Scientist: The target is the putative host cell surface-exposed lipoprotein Ltp-like HTH region domain-containing protein: MNKEKDSKPFYKKVWFWILVAILAIGGSNALTKQTSSKADEEKASALKTAQELVESKASFSEKTLLWYLTESASHKYSKKAAQYAVENVGDVWVNEALDIAKEERSEGKTDQEILKSLTDKDAQFTEEQALKAIEKLNE

Our starting minibinder has 88 residues: IDLEKLGELDEALDYFEKEAKQGRITTQFARTAYLLFKQIMRKFRKEAAAAGAGDTREEKVEGYARYLSDVDFQFLQDLALNVDEALQ

Co-folded model of the target and the binder:
Amino acid sequence: MNKEKDSKPFYKKVWFWILVAILAIGGSNALTKQTSSKADEEKASALKTAQELVESKASFSEKTLLWYLTESASHKYSKKAAQYAVENVGDVWVNEALDIAKEERSEGKTDQEILKSLTDKDAQFTEEQALKAIEKLNE
Amino acid sequence: IDLEKLGELDEALDYFEKEAKQGRITTQFARTAYLLFKQIMRKFRKEAAAAGAGDTREEKVEGYARYLSDVDFQFLQDLALNVDEALQ
Repeated sequence: MNKEKDSKPFYKKVWFWILVAILAIGGSNALTKQTSSKADEEKASALKTAQELVESKASFSEKTLLWYLTESASHKYSKKAAQYAVENVGDVWVNEALDIAKEERSEGKTDQEILKSLTDKDAQFTEEQALKAIEKLNE
Repeated sequence: IDLEKLGELDEALDYFEKEAKQGRITTQFARTAYLLFKQIMRKFRKEAAAAGAGDTREEKVEGYARYLSDVDFQFLQDLALNVDEALQ
């Protein structure tokens, strides 16, 4: 049998490398005593991380940033701290949506396709944010 | 920055796009991770091309490394993990 899986060794490398990363991160994140008495310091740390992520190459909605801050394998904040960070990172969401809209327009997508994409279950922008982004895209 | 691993992430984008077109990235968790991964990788590809990076994967990856922060690299790795696990 021709195992086409053997012609894709990067899966094996990526899986092994990801497994090593999980073990390292899990060990460092096991202790969460900060959540009881130092919740304000956790909120400040989550906000700094959110600011760095919004300033990065990534394009986040409120929901996808919250997902990353709480579910990321590399670092997990409490839902309370992550929500605080998302609420306080600034009025960035229309611009984040615009970045995606520009890319999708460059792929030939119509306004209606971009609106559907921005408001879908994956991207999770609000309709208001998506419509404002499309308005800016078309100016 | 580890250019071999960055090259593997760049190859992973091509593979994940193929799998997504075939409908194999199905959970909301995996689809969100794929969406973010694709957006970041496409931005790096565009920025490297704008800066005059060559057309081979090796030349593109060297271009990515010039613009890639440690935060972006770690973020790409986390996202690739989530997509890869969904494809198993």

Where do they meet?

Colleague: Binder helices 2 and 4 face target K57 to F60, the helix bearing W67 and Y68, and the D122 loop. Helices 1 and 4 also reach the target's N-terminal segment. All structures and binding outcomes here are computed predictions, not measurements. Each candidate modifies the parent sequence, the best so far; replaced residues are the binder's, and their partners the target's.

Scientist: R31 salt-bridges target D122, Y67 grazes K57, and D78 hydrogen-bonds Y68 and S74. Which direction does affinity move with R31K+Y67Q+D78Y?

Colleague: Downward, as predicted. No reliable pose emerges, so contacts cannot explain why.

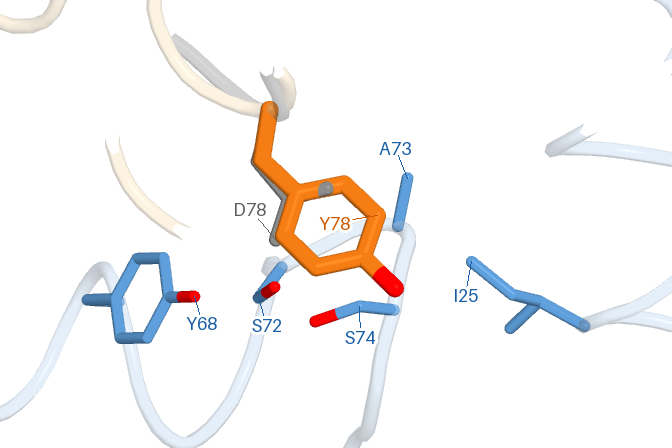
D78Y laid onto the parent's pose, old side chain gray and new orange, with target Y68, S72 and S74 in blue. Throughout, dashed lines are the polar contacts of just the one model drawn; only those that persist from model to model count as bonds in the text.

Scientist: Y67 grazes target K57, F75 lies against A58, F60 and Y68, and D84 brushes Y11 and V14. Does Y67A+F75A+D84L improve recognition?

Colleague: Yes, predicted recognition improves greatly, making this the parent sequence. A67 still grazes K57, A75 keeps only Y68, and L84 meets F16 and W17. Binder V71 gains target E52 and L53. Removing bulk may let helix 4 settle better, though no replacement is isolated.

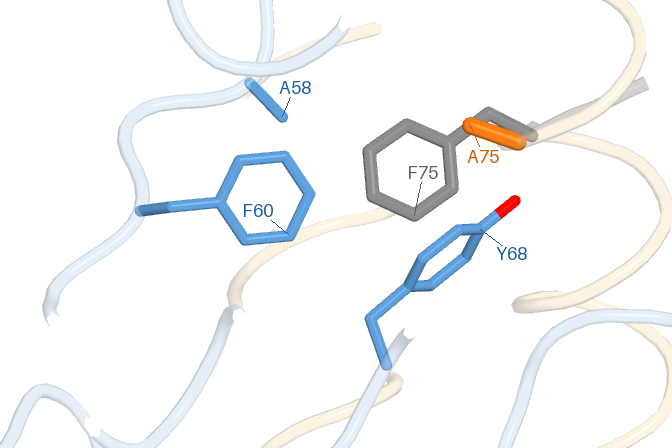
F75A with target A58, F60 and Y68.

Scientist: E8 salt-bridges target K13, I40 touches K57 and A58, and L79 rests on W67 and Y68. Is binding impaired by E8M+I40V+L79A?

Colleague: Yes, severely, in the prediction. V40 keeps its partners, but M8 and A79 lose theirs. Giving up a charge pair and cover for two aromatic rings probably hurts.

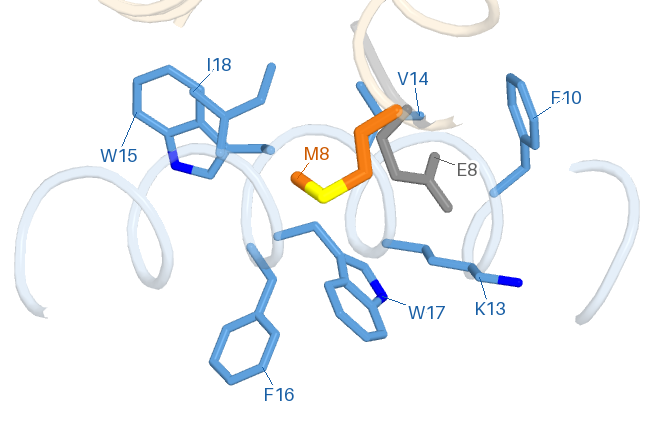
E8M with target K13 and F16.

Scientist: E11 brushes target F10, Q39 hydrogen-bonds the S59 backbone, and Q77 skims V20 and L23. With E11Q+Q39R+Q77L, is binding tightened or loosened?

Colleague: Loosened, by the look of the model. Q11 meets F10, R39 meets I100 and L77 meets I18, perhaps too little to repay the lost backbone bond.

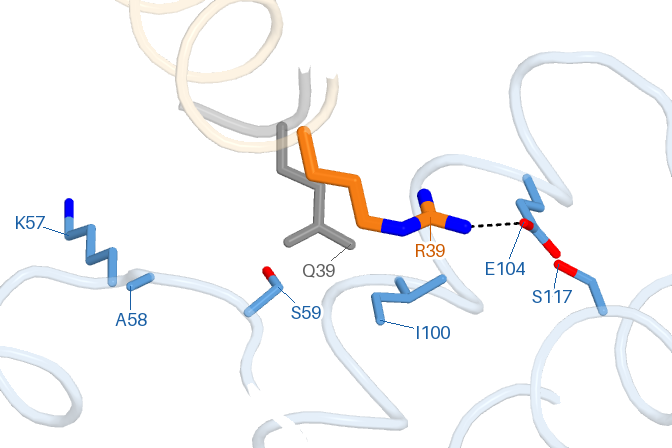
Q39R with target S59 and I100.

Scientist: Q39 bonds to target S59, I40 touches K57 and A58, and D78 bonds to Y68. Is Q39L+I40E+D78W worth it?

Colleague: Probably not; binding is predicted to fall sharply, with no dependable pose. Removing two polar partners and putting charge into a packed position could each contribute.

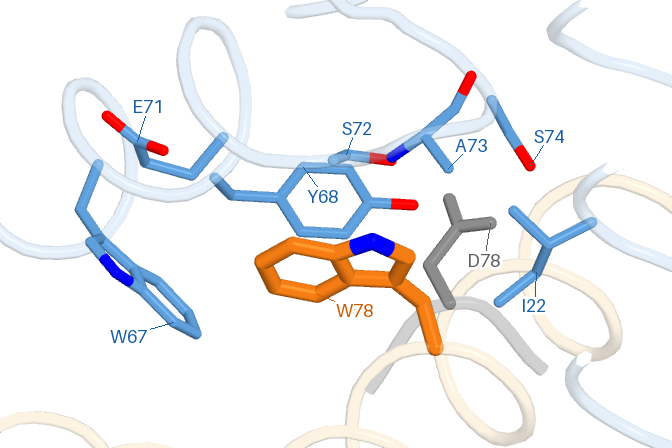
D78W with target Y68, A73 and S74.

Scientist: R31 pairs with target D122, and V71 sits against E52 and L53. Does R31Y+V71Y compromise recognition?

Colleague: Yes, predicted recognition suffers badly. Y31 touches D122 without a salt bridge, while Y71 hydrogen-bonds E52 but loses L53. Lost charge and added bulk are both plausible causes.

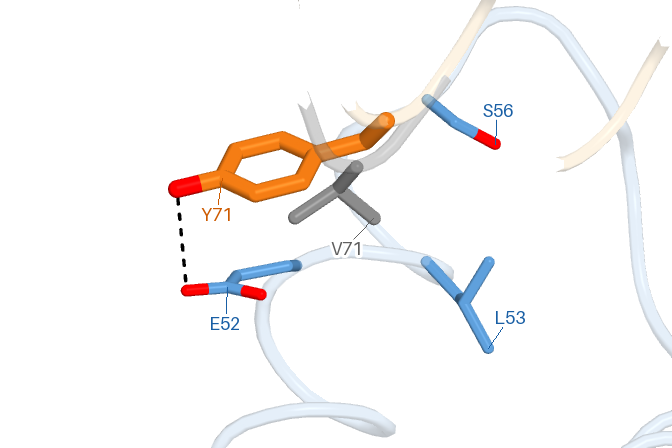
V71Y with target E52, L53 and S56.

Scientist: A33 touches target W67, V71 touches E52 and L53, and L81 touches V20. Which way does affinity move with A33I+V71M+L81Y?

Colleague: Steeply downward, the prediction says. All three side chains grow, but without a trustworthy pose, crowding is only a guess.

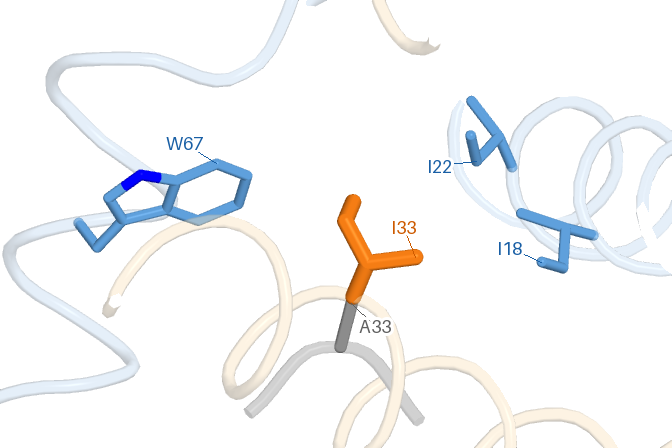
A33I with target I18, I22 and W67.

Scientist: In helix 1, Y15 lies against target F10, while Q22 has no regular partner. Does Y15E+Q22K confer improved recognition?

Colleague: No, modelled recognition worsens. Neither new residue holds a contact, the pose moves, and binder A33 and L36 leave target W67. The tyrosine may have helped steady this arrangement.

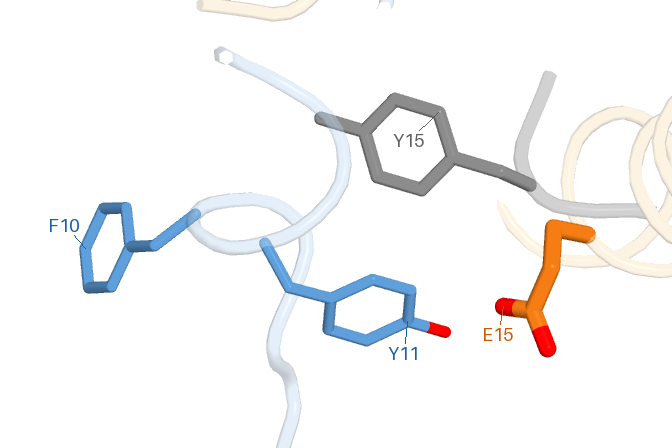
Y15E with target F10 and Y11.

Scientist: L35 contacts target D122 and A123, V71 contacts E52 and L53, and N82 hydrogen-bonds S72. Is binding impaired by L35Y+V71S+N82W?

Colleague: Yes, heavy impairment is expected. Y35 keeps its partners, S71 bonds to E52 but loses L53, and W82 spreads over W67, Y68, E71 and S72. The binder shifts and its Q39 releases the target S59 backbone, suggesting that the new contacts displace better ones.

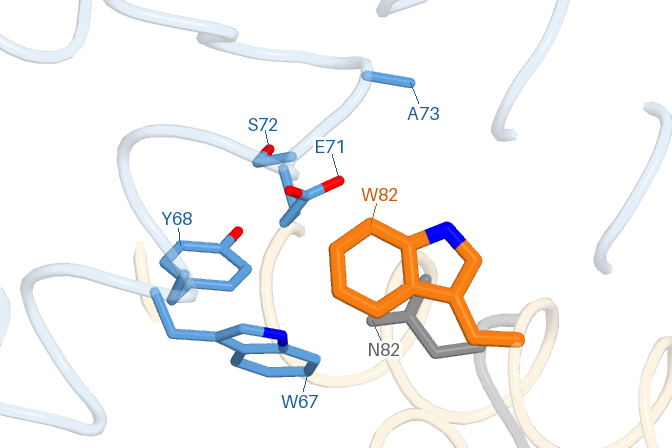
N82W with target W67, Y68, E71 and S72.

Scientist: F29 rests on target W67 and E71, F44 on K57, and L81 on V20. Does F29N+F44A+L81G tighten or loosen binding?

Colleague: It tightens predicted binding and becomes the parent sequence. N29 touches and hydrogen-bonds W67, A44 retains K57, and G81 only skims the target. Binder T32 also bonds to the target D122 backbone. A compact polar partner may suit W67, though the credit cannot be divided.

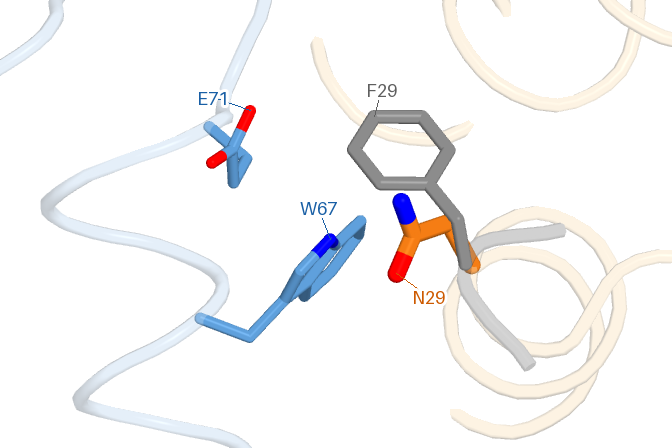
F29N with target W67 and E71.

Scientist: K5 touches target W17, N29 bonds to W67, and A67 makes a backbone hydrogen bond with K57. Is K5W+N29W+A67W worth trying?

Colleague: Probably not; a large drop is predicted. Binder W5 loses contact, W29 touches target W67 without the hydrogen bond, and binder W67 presses against target K57. It may crowd that lysine, which loses its salt bridge to binder E47.

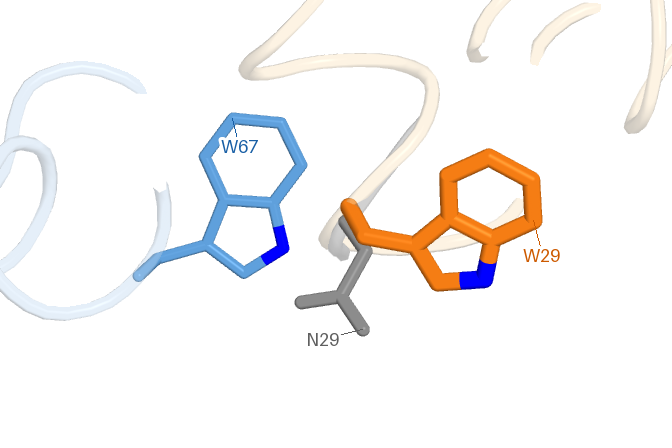
N29W with target W67.

Scientist: Y15 now touches target W15, and G81 skims I18, L19 and I22. Does Y15W+G81N compromise recognition?

Colleague: No, computed recognition is essentially unaffected, and the parent sequence stays. The new tryptophan has no lasting partner and N81 only brushes W17 and I18, so these contacts seem to matter little here.

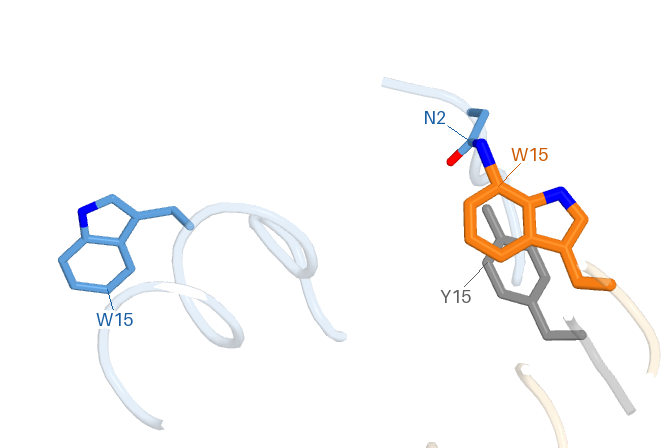
Y15W with target N2 and W15.

Scientist: A12 touches target W15, while T32 contacts T64 and W67 and bonds to the D122 backbone. Where does affinity go with A12Y+T32I?

Colleague: Upward in the prediction, giving a new parent sequence. Y12 has no stable contact, while I32 gives up the hydrogen bond and nestles among T64, W67 and D122. Better nonpolar filling is a likely reason, though T32I is not tested alone.

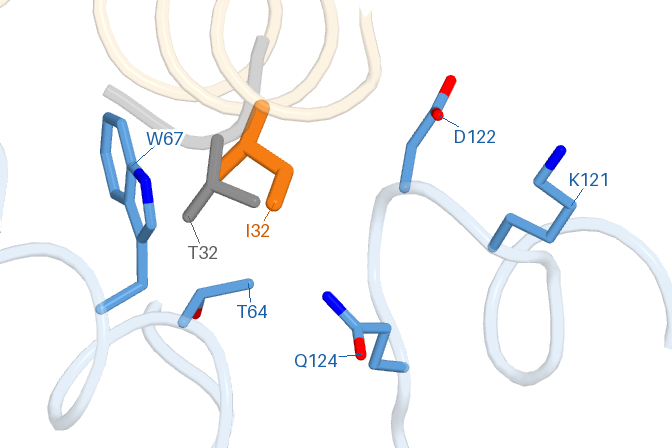
T32I with target T64, W67 and D122.

Scientist: A44 now just grazes target K57, and L84 has no persistent partner. Does A44Y+L84F improve recognition?

Colleague: No, predicted recognition worsens. Y44 lies against K57, F84 remains unengaged, and the pose moves. A ring beside that lysine may disturb the fit, consistent with the earlier gain when F44 is removed.

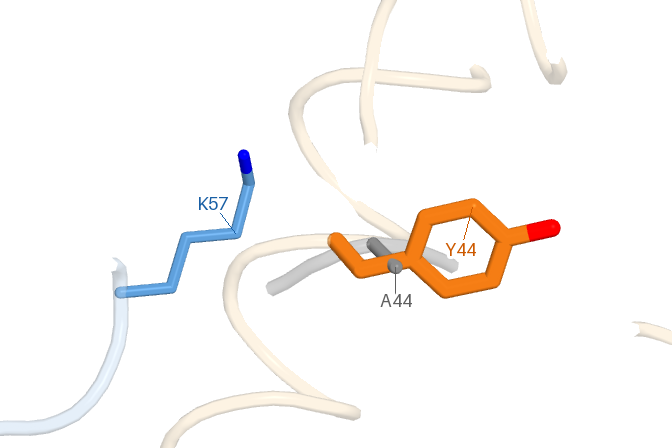
A44Y with target K57.

Scientist: A33 brushes target W67, Q74 brushes Y68 and S74, and D78 bonds to Y68 and the S74 backbone. Is binding impaired by A33W+Q74S+D78Y?

Colleague: Yes, greatly, as modelled. W33 meets W67, binder S74 holds no contact, and Y78 touches Y68 and S72 without either hydrogen bond. The pose shifts and binder V71, A75 and L79 each lose a contact, suggesting that helix 4 is unseated.

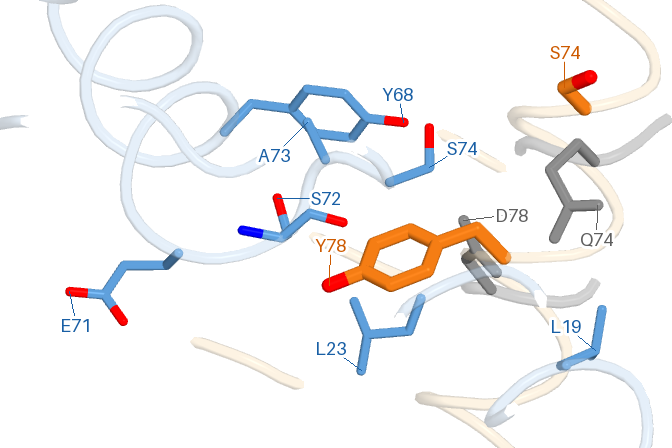
D78Y and Q74S with target Y68, S72 and S74.

Scientist: Q28 hydrogen-bonds the target K121 backbone, and V71 sits against E52 and L53. With Q28K+V71F, is binding tightened or loosened?

Colleague: Much loosened, judging by the prediction. K28 disengages, F71 keeps only E52, and the binder moves. The lost bond and an oversized ring could both be responsible.

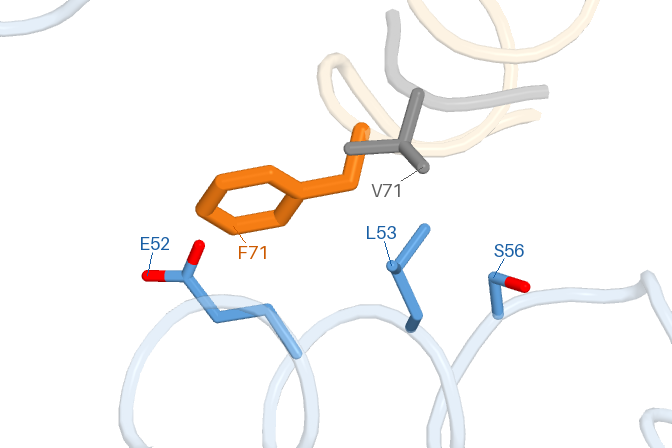
V71F with target E52, L53 and S56.

Scientist: E47 salt-bridges target K57, while L9 and E85 lack steady partners. Is L9F+E47Y+E85D worth it?

Colleague: Not for binding; little change is expected, so the parent sequence stays. F9 and D85 remain unengaged. Y47 rests on K57, perhaps offsetting the lost salt bridge.

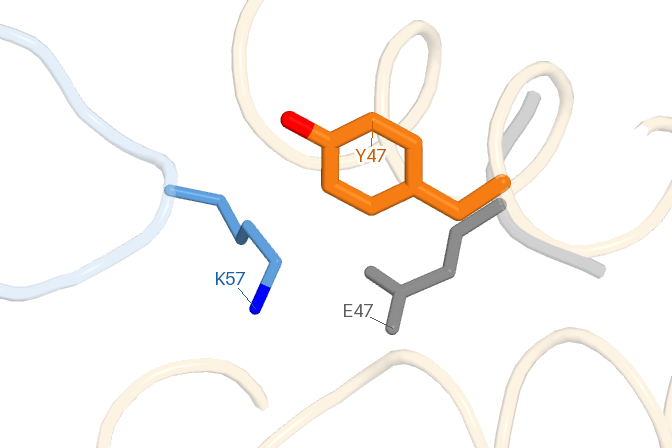
E47Y with target K57.

Scientist: Which candidate is best overall?

Colleague: The one carrying A12Y+F29N+T32I+F44A+Y67A+F75A+L81G+D84L, predicted to bind far better than the start: IDLEKLGELDEYLDYFEKEAKQGRITTQNARIAYLLFKQIMRKARKEAAAAGAGDTREEKVEGYARALSDVDFQALQDLAGNVLEALQ

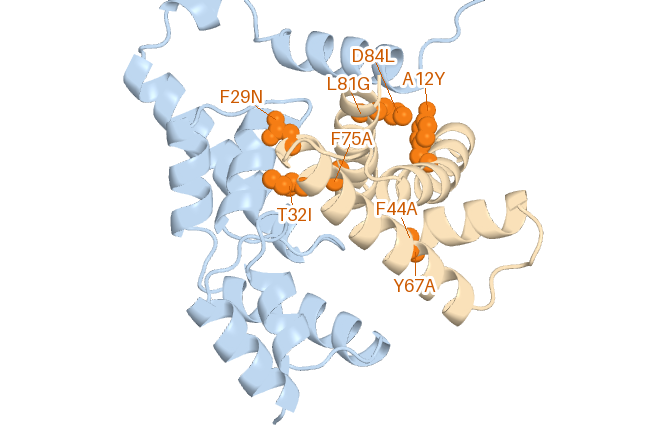
The final complex, target pale blue and binder pale orange, with side chains that differ from the start as orange spheres.

Scientist: So what does this target want from a binder?

Colleague: The predictions favor an interface carried by helices 2 and 4, although grouped replacements make each preference an inference. Modest nonpolar side chains supply the packing: binder I32 against target T64 and W67, V71 against E52 and L53, A75 against Y68, and L79 across W67 and Y68.

Around them, the predictions favor specific polar pairs: binder Q28 with the target K121 backbone, N29 with W67, R31 with D122, Q39 with the S59 backbone, D78 with Y68 and S74, and N82 with S72. Beside target K57, they favor alanine at binder positions 44 and 67, while 47 tolerates tyrosine. Steady contacts with the target's N-terminal segment appear dispensable.

They disfavor trading those polar pairs for bulk, especially at binder position 78, and enlarging A33. Every candidate replacing V71, whether with something larger or with serine, also fares far worse.